Side-chain replacements in an antibody Fv directed at a Tetrasphaera peptidase domain

The site considered here mixes greasy and charged surface within a short stretch of chain. Helical segments expose phenylalanine, leucine, isoleucine and valine side chains among acidic residues, so a binder has to cover the hydrocarbon without stranding carboxylates that were comfortably solvated in water. The target was the peptidase S33 tripeptidyl aminopeptidase-like C-terminal domain-containing protein from Tetrasphaera, possibly represented by a single domain. All structures and binding effects described here were predicted by computation, and none was measured.

Target sequence: MSIGAASRLATQPSAVVDISGGNDTTPADAAELTSPLLLIGSANDSSTPMTRLREIEKAATNASSVTVREVPGDAHASAIFDGPSGESVLNDIVSFLDEHAAAN

Starting Fv: VH: QVQLQQPGAELVKPGASVRLSCKASGYTFTDYFIYWVRQRPGQGLQSIGGIHPKYLLSNFNERFKTKATLTVDKSSSIAYLQLNSLTSEDSAVYYCTRLLSAGKRRLLDYWGQGTLVTVSA VL: DIQMTQTTSSLSASLGDRVTISCRASQDIDENLNWYQQKPDGTVKLLIYYTDRLASGVSSRFSGSGSGTDYSLTIKNLEQEDIATYFCQQDKGSPRTFGGGTKLEIK

Modelled complex:
Amino acid sequence: MSIGAASRLATQPSAVVDISGGNDTTPADAAELTSPLLLIGSANDSSTPMTRLREIEKAATNASSVTVREVPGDAHASAIFDGPSGESVLNDIVSFLDEHAAAN
Amino acid sequence: QVQLQQPGAELVKPGASVRLSCKASGYTFTDYFIYWVRQRPGQGLQSIGGIHPKYLLSNFNERFKTKATLTVDKSSSIAYLQLNSLTSEDSAVYYCTRLLSAGKRRLLDYWGQGTLVTVSA
Amino acid sequence: DIQMTQTTSSLSASLGDRVTISCRASQDIDENLNWYQQKPDGTVKLLIYYTDRLASGVSSRFSGSGSGTDYSLTIKNLEQEDIATYFCQQDKGSPRTFGGGTKLEIK
């Protein structure tokens, strides 16, 4: 679920993972989020630069935690999962969800 | 007493698809990725890809991205590998295996006995 | 992909011997190296993880060592049950990759 959808809900999700930032994801949306947030992106992703994810990180002042994972390369979105860092990123996502979304 | 149970053999025709099963027991199925590994006759092991049964997150070795589909049935604790458009090059033993993640360490700690897939006219 | 090389494809030894099986990675894998045993019937079992950690239920006759690109598995006091093919496998990068295997025979 992207940050934009989560911030507009009457009940916030128990944890949010944002991969490569969505087109509709804004710092304003991030500012309304109160759940733990994991941001994942590629160092050389031309579609969603890491500078944009850093802006989202800074704006998420109400999130109970914010973690940023930057992987090498230029893979965008789900292409990260099949790249050289893929299993490492998937393990990070699972660990994050297990820690923060336990009462699903 | 972790077990991953696989059928011993499947005989299939060229061009067809096959769905291989891996039934897990002795642990909480939804807590661990299941990976699939192929071994052609007289050759080494190749990772195909894996799936997490709880979150349905998956990844693939690029070589298998269009050949293979991974699914699970949570209620029965079964993981499935579907192989499409079979040719004689797909004849191999296919193993399922459980991924244990402990910190940064990843290891395939329990293996099924393998299913021999034979693609024959 | 990270290439894993086991240059010795088969190896003969006597009961009671000590053997060492080598494995080389195409790049530094930071000790993210596992060893597996495949018996002649096709059964696969984890022996060693993270270079030198013994898996549960595995005999202390097995040991692992190495760093960087160079790793080894040592089997001491060879027994008949050790007839198998031994594979190294790296977990540093995706996809996980395996060495070509070293088949151990007892003469």
């Amino acid at each position: 679920m992207s940050i934009g959808a989560a911030s507009r809900l009457a009940t916030q999700p128990s944890a949010v993972v944002d991969i490569s930032g969505g087109n509709d994801t804004t710092p304003a949306d991030a500012a309304e989020l109160t759940s733990p947030l994991l941001l994942i992106g590629s160092a050389n992703d031309s579609s969603t630069p890491m500078t944009r994810l850093r802006e989202i990180e800074k704006a998420a002042t109400n999130a109970s935690s914010v973690t940023v994972r930057e992987v090498p390369g230029d893979a965008h979105a789900s292409a990260i999962f099949d790249g050289p860092s893929g299993e490492s990123v998937l393990n990070d996502i699972v660990s994050f969800l297990d820690e923060h979304a336990a009462a699903n | 007493q972790v077990q991953l149970q696989q059928p011993g053999a499947e005989l299939v025709k060229p061009g067809a698809s096959v769905r291989l099963s891996c039934k897990a027991s002795g642990y909480t199925f939804t807590d661990y990725f299941i990976y699939w590994v192929r071994q052609r006759p007289g050759q080494g092991l190749q990772s195909i890809g894996g799936i997490h049964p709880k979150y349905l997150l998956s990844n693939f070795n690029e070589r298998f991205k269009t050949k293979a589909t991974l699914t699970v049935d949570k209620s029965s604790s079964i993981a499935y590998l579907q192989l499409n458009s079979l040719t004689s090059e797909d004849s191999a033993v296919y193993y399922c295996t459980r991924l244990l993640s402990a910190g940064k360490r990843r290891l395939l700690d329990y293996w099924g006995q393998g299913t021999l897939v034979t693609v024959s006219a | 992909d990270i290439q894993m090389t086991q240059t010795t494809s088969s190896l003969s030894a006597s009961l009671g011997d000590r053997v060492t099986i080598s494995c080389r990675a195409s790049q530094d894998i930071d000790e993210n190296l596992n060893w597996y045993q495949q018996k002649p019937d096709g059964t696969v079992k984890l022996l060693i993880y993270y270079t030198d950690r013994l898996a549960s239920g595995v005999s202390s006759r097995f040991s692992g060592s190495g760093s960087g690109t160079d790793y080894s598995l040592t089997i001491k006091n060879l027994e008949q049950e050790d007839i198998a093919t031994y594979f190294c496998q790296q977990d540093k990068g995706s996809p996980r990759t395996f060495g070509g295997g070293t088949k151990l025979e007892i003469k």

Binder residues are marked HC (heavy chain) or LC (light chain) and numbered sequentially along each chain, without an antibody numbering scheme. Unmarked residues belong to the target. In the starting model, HC CDR-H1 and CDR-H2 covered the hydrophobic face formed by Leu90, Ile93, Val94 and Leu97. The heavy-chain framework reached Asp82, LC CDR-L3 met the loop at Pro84, and both chains surrounded Glu87. A script chose the replacements, and each trial was built on and compared with the running best.

1. With lysine in place of HC Tyr35, predicted affinity rose. The CDR-H1 tyrosine had merely rested against Glu87, whereas the lysine formed a salt bridge with it. An unfavorable approach between LC Asp91 and Glu87 also disappeared. A positive partner probably suited this enclosed carboxylate better than a neutral ring did, and the variant became the running best.

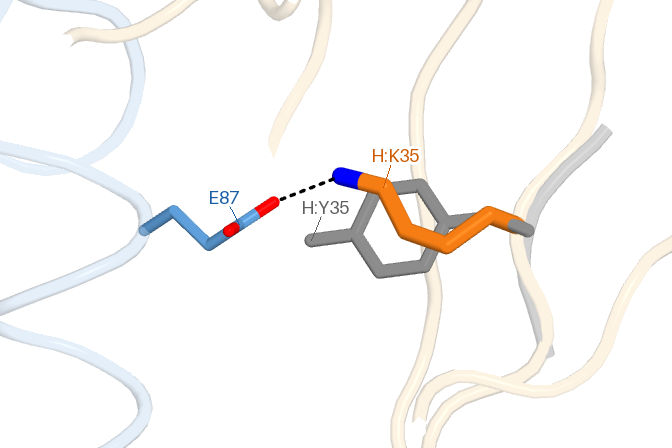
Lysine in place of HC Tyr35 beside target Glu87, with the old side chain gray, the new one orange and the target's residues blue. These views use one predicted model apiece and draw its polar contacts as dashes; the text follows the consensus of the predictions, so the two can differ.

2. Glutamine in place of HC Asn59, together with phenylalanine in place of LC Ser94, was predicted to weaken binding. The longer amide in CDR-H2 kept the hydrogen bond to the Phe81 backbone and the contact with Leu90, but no longer nestled against Phe81. The phenylalanine preserved the backbone hydrogen bond with Pro84 and reached Asp82, while giving up serine's close fit to Pro84 and its hydrogen bond to the Glu87 backbone. Either loss could have mattered, and neither replacement was kept.

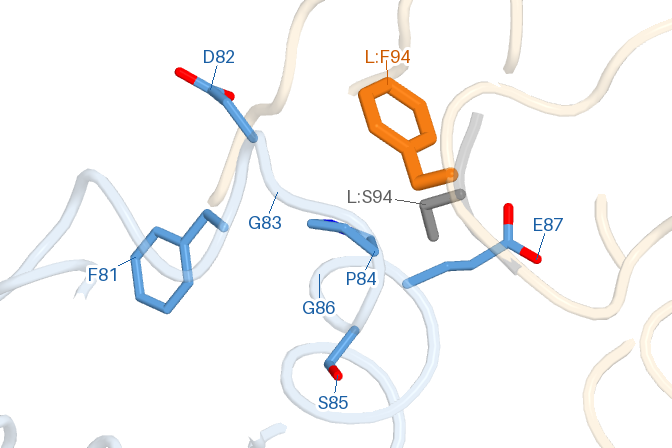
Phenylalanine in place of LC Ser94, shown with the target segment from Phe81 to Glu87.

3. Predicted affinity fell sharply with isoleucine in place of HC Asn59 and threonine in place of HC Ser101. No reliable bound arrangement emerged, so the new contacts could not be described. Isoleucine lacks the amide with which asparagine could bond to the Phe81 backbone, whereas the serine had only grazed Asn91. This made HC position 59 the likelier, though unproven, source of the loss. The pair was discarded.

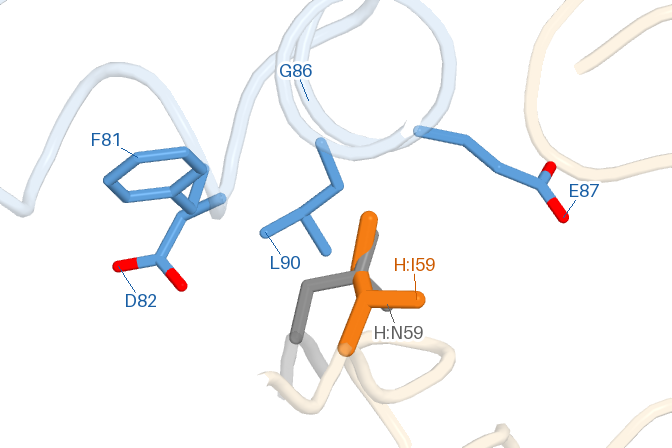
Isoleucine in place of HC Asn59, near target Phe81, Asp82, Glu87 and Leu90.

4. Isoleucine in place of HC Leu57 and tyrosine in place of HC Arg106 lowered predicted affinity. Isoleucine touched Leu90 and Ile93 just as leucine had, and the CDR-H3 tyrosine retained arginine's contact with Asn91 while adding Glu87. The contacts therefore did not explain the decline, although removing a positive charge near an acidic surface may have contributed. The running best stood.

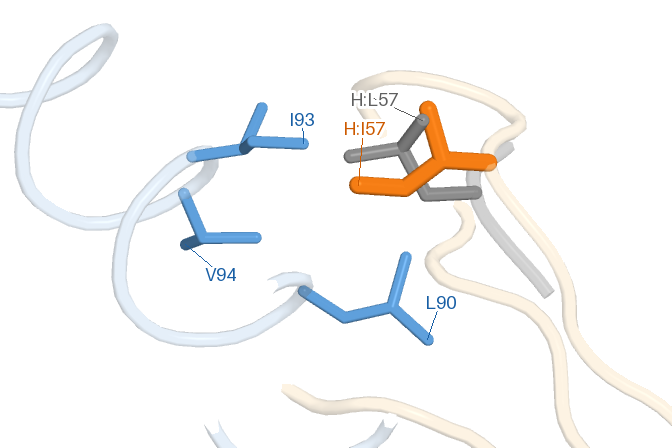
Isoleucine in place of HC Leu57, facing target Leu90, Ile93 and Val94.

5. Tryptophan in place of HC Ser101, combined with tyrosine in place of LC Ser94, was predicted to strengthen binding. Where the CDR-H3 serine had scarcely reached Asn91, the indole lay across Glu87, Ser88 and Asn91. The tyrosine lost serine's hydrogen bond to the Glu87 backbone, but kept the backbone bond with Pro84 and spread over Asp82, Pro84 and Glu87. Elsewhere, HC Lys54 gained a salt bridge with Asp98, and HC Arg106 left Asn91. Broad rings plausibly filled space that the serines had left open, though their separate shares were unresolved. Both were carried forward.

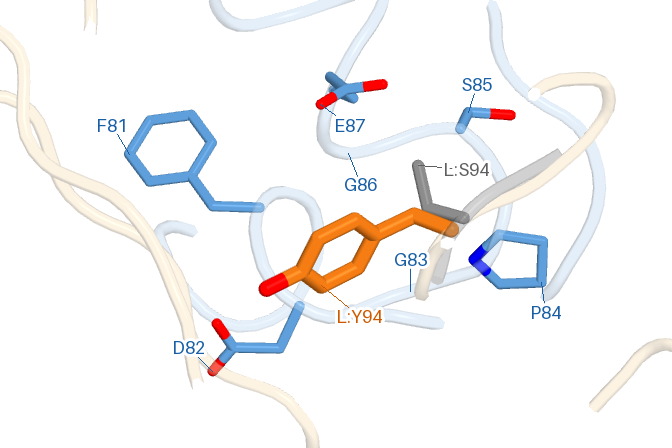
Tyrosine in place of LC Ser94, alongside target Asp82, Pro84, Glu87 and their neighbors.

6. Lysine in place of LC Glu31 left predicted affinity essentially unchanged. Neither side chain at this CDR-L1 position made a lasting contact with the target. Reversing a charge away from the interface apparently offered little, even against an acidic site, and the glutamate was retained.

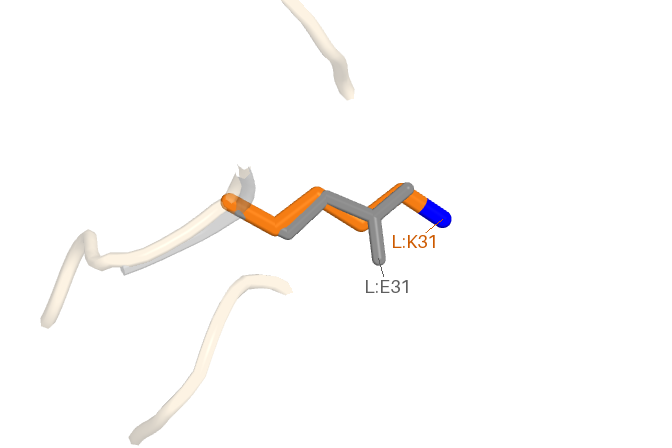
Lysine in place of LC Glu31, with no target residue close enough to be drawn.

7. Predicted affinity rose with serine in place of HC Asp31 and tyrosine in place of LC Gly93. HC position 31 had no persistent target contact before or after. In CDR-L3, glycine had only brushed Pro84, whereas tyrosine settled against it. Aromatic rings pair well with proline, which offered the most direct explanation, although removal of the aspartate's charge could also have helped. This variant became the running best.

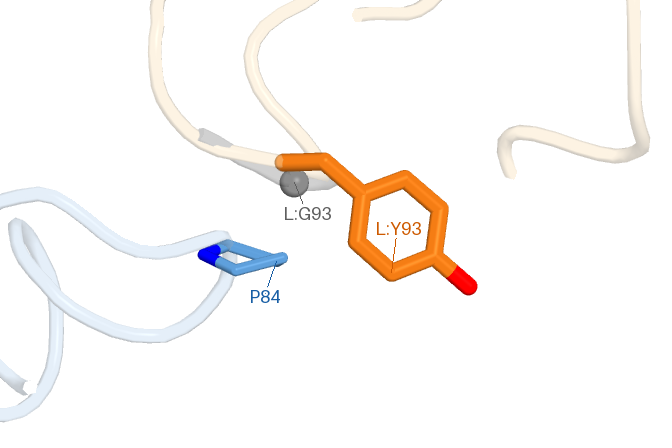
Tyrosine in place of LC Gly93, next to target Pro84.

8. Tryptophan in place of HC Leu57, with serine in place of LC Tyr93, was predicted to weaken binding greatly. The variant could not be placed on the target with confidence. The leucine had fitted against Leu90 and Ile93, where an indole may have been too bulky, and serine removed the ring that had covered Pro84. Both replacements were rejected.

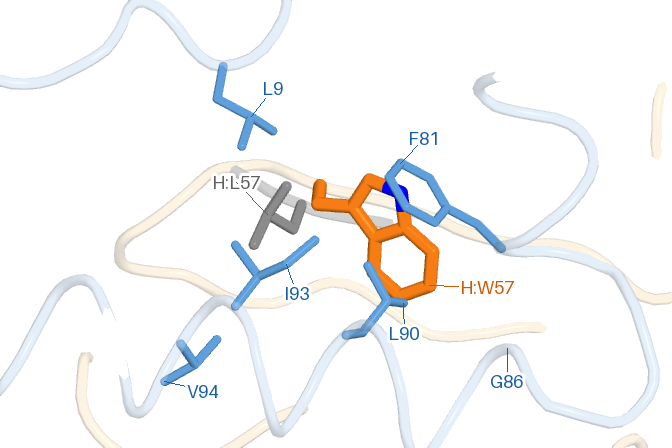
Tryptophan in place of HC Leu57, laid onto the earlier design's pose near target Phe81, Leu90, Ile93 and Val94.

9. A large fall in predicted affinity followed valine in place of HC Tyr55 and glycine in place of HC Asn59. The modelled pose was too uncertain to interpret. The tyrosine had lain along Val94, Leu97 and Asp98, hydrogen bonding to both the side chain and backbone of Asp98. The asparagine had bonded to the Phe81 backbone and touched Phe81, Asp82 and Leu90. The smaller residues presumably loosened both ends of the CDR-H2 contact, and neither was adopted.

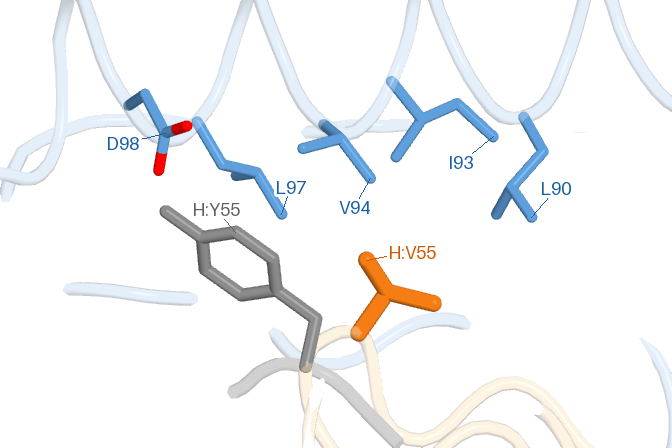
Valine in place of HC Tyr55, shown with target Val94, Leu97, Asp98 and nearby residues.

10. With phenylalanine in place of HC His52 and threonine in place of HC Tyr55, predicted affinity dropped steeply. No trustworthy complex was obtained. Threonine has a hydroxyl, but was probably too short to reproduce tyrosine's reach to Asp98 or its cover of Val94 and Leu97. Exchanging the histidine that adjoined Val94 for a larger, nonpolar ring may have added to the loss. The running best was unchanged.

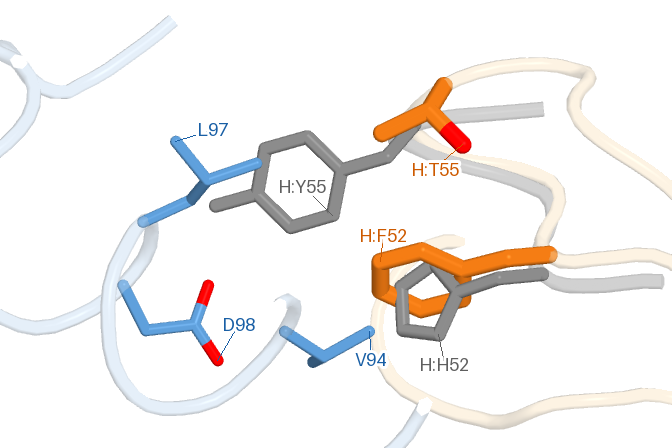
Threonine in place of HC Tyr55 and phenylalanine in place of HC His52, laid onto the earlier design's pose beside target Val94, Leu97 and Asp98.

11. Histidine in place of HC Phe33 was predicted to weaken binding. The CDR-H1 phenyl ring had sat firmly against Leu90 and Val94, while the smaller, more polar imidazole made only glancing contact with them. As this was a lone replacement, it gave direct support to the inference that the patch favored a full hydrophobic ring. Phenylalanine stayed.

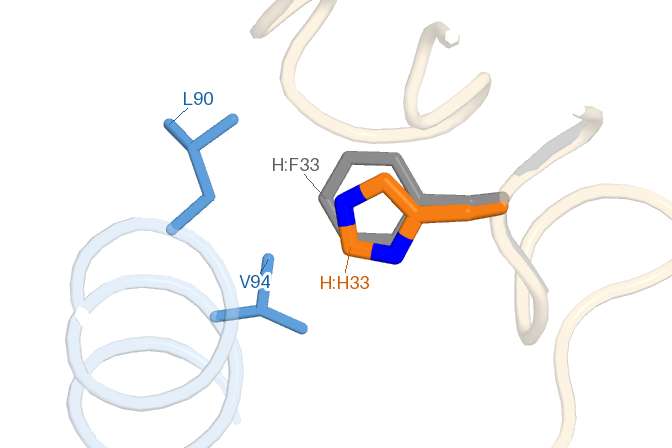
Histidine in place of HC Phe33, opposite target Leu90 and Val94.

12. Phenylalanine in place of LC Tyr94 made no appreciable difference to predicted affinity. The contacts with Asp82, Pro84 and Glu87 persisted, as did the backbone hydrogen bond with Pro84, so the hydroxyl appeared dispensable. This also cast suspicion on HC Gln59 in trial 2, although the surrounding sequence had since changed. The running best kept its tyrosine.

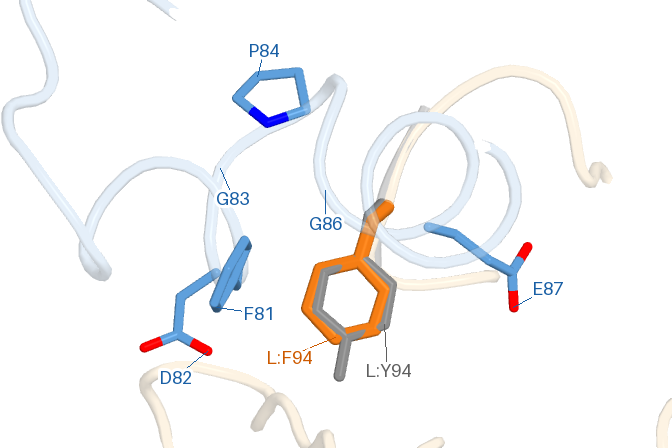
Phenylalanine in place of LC Tyr94, with target Asp82, Pro84, Glu87 and adjacent residues.

13. Predicted affinity fell when tyrosine in place of HC Lys35 and serine in place of HC Trp101 restored those starting residues. The salt bridge with Glu87 gave way to a hydrogen bond, and the indole's broad contact shrank to a hydrogen bond with Asn91. HC Arg106 came against Glu87, but HC Leu99 and LC Arg96 no longer fitted closely around it. Neutral hydrogen bonds seemed a poor exchange for charge pairing and surface cover together, and the reversions were dropped.

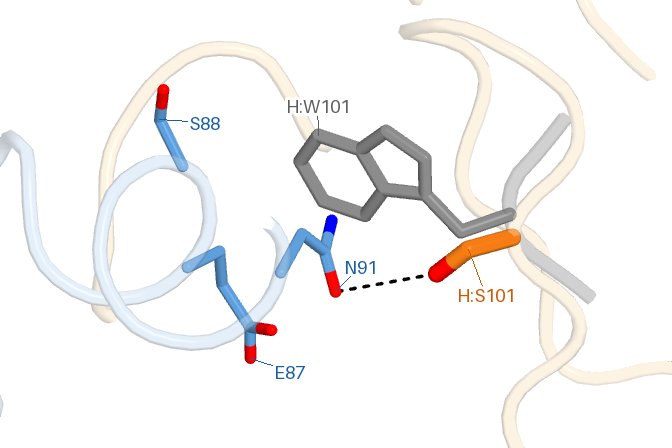
Serine in place of HC Trp101, near target Glu87, Ser88 and Asn91.

14. Tryptophan in place of HC His52 and phenylalanine in place of HC Trp101 were predicted to weaken binding severely. The prediction did not settle on a credible pose. An indole may have crowded the spot where histidine met Val94, while phenylalanine offered less surface to Glu87, Ser88 and Asn91. The effects could not be separated, and neither replacement was retained.

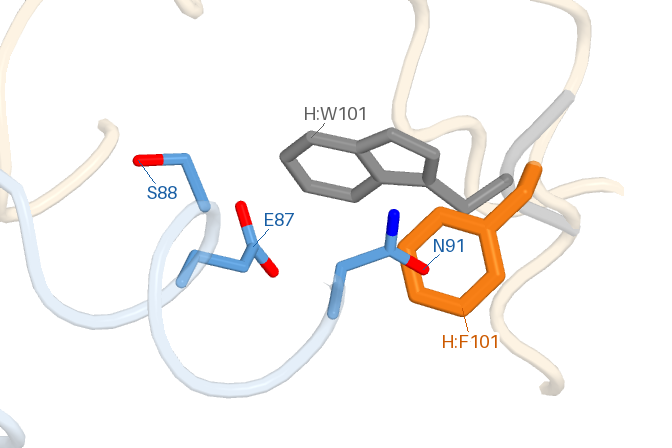
Phenylalanine in place of HC Trp101, laid onto the earlier design's pose with target Glu87, Ser88 and Asn91.

15. Arginine in place of HC Lys35, paired with phenylalanine in place of HC Asn59, brought a large fall in predicted affinity. The binding geometry was again left uncertain. Arginine preserved the charge but might have fitted poorly beside Glu87, and phenylalanine had no polar group to offer the Phe81 backbone. The pair was set aside.

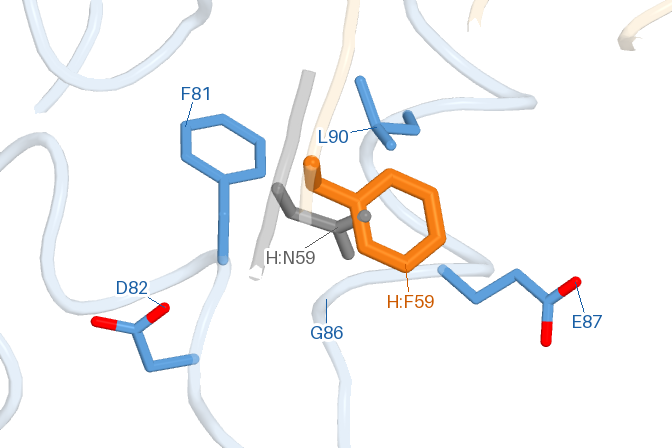
Phenylalanine in place of HC Asn59, among target Phe81, Asp82, Gly86, Glu87 and Leu90.

The overall best was the design from trial 7, carrying HC Ser31, HC Lys35, HC Trp101, LC Tyr93 and LC Tyr94. Its predicted affinity was far above that of the starting Fv, and its interface was modelled with confidence.

Final Fv: VH: QVQLQQPGAELVKPGASVRLSCKASGYTFTSYFIKWVRQRPGQGLQSIGGIHPKYLLSNFNERFKTKATLTVDKSSSIAYLQLNSLTSEDSAVYYCTRLLWAGKRRLLDYWGQGTLVTVSA VL: DIQMTQTTSSLSASLGDRVTISCRASQDIDENLNWYQQKPDGTVKLLIYYTDRLASGVSSRFSGSGSGTDYSLTIKNLEQEDIATYFCQQDKYYPRTFGGGTKLEIK

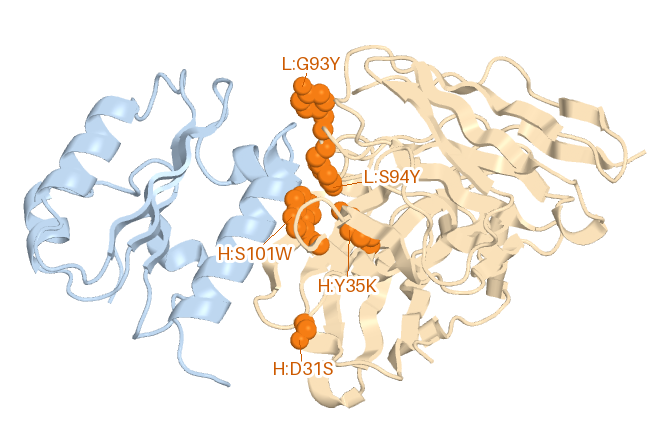
The whole final complex, with the target pale blue, the binder pale orange and the side chains that differ from the start as orange spheres.

Taken together, the predictions favored positive charges placed directly against the target's carboxylates: HC Lys35 and LC Arg96 at Glu87, HC Lys54 at Asp98, and HC Lys65 at Asp82. They also favored aromatic cover, with HC Trp101 over Glu87, Ser88 and Asn91, LC Tyr93 on Pro84, and tyrosine or phenylalanine at LC position 94. The hydrophobic helix face was best served by the original HC Phe33, HC His52 and HC Leu57, flanked by HC Tyr55 bonding to Asp98 and HC Asn59 bonding to the Phe81 backbone.

The predictions argued against a smaller, polar ring at HC position 33 and showed no gain from a charge reversal away from the interface. Every variant that altered HC position 52, 55, 57 or 59 also lost predicted affinity. Those replacements always came in pairs, so the case for leaving CDR-H2 intact applied more firmly to the loop than to any one residue.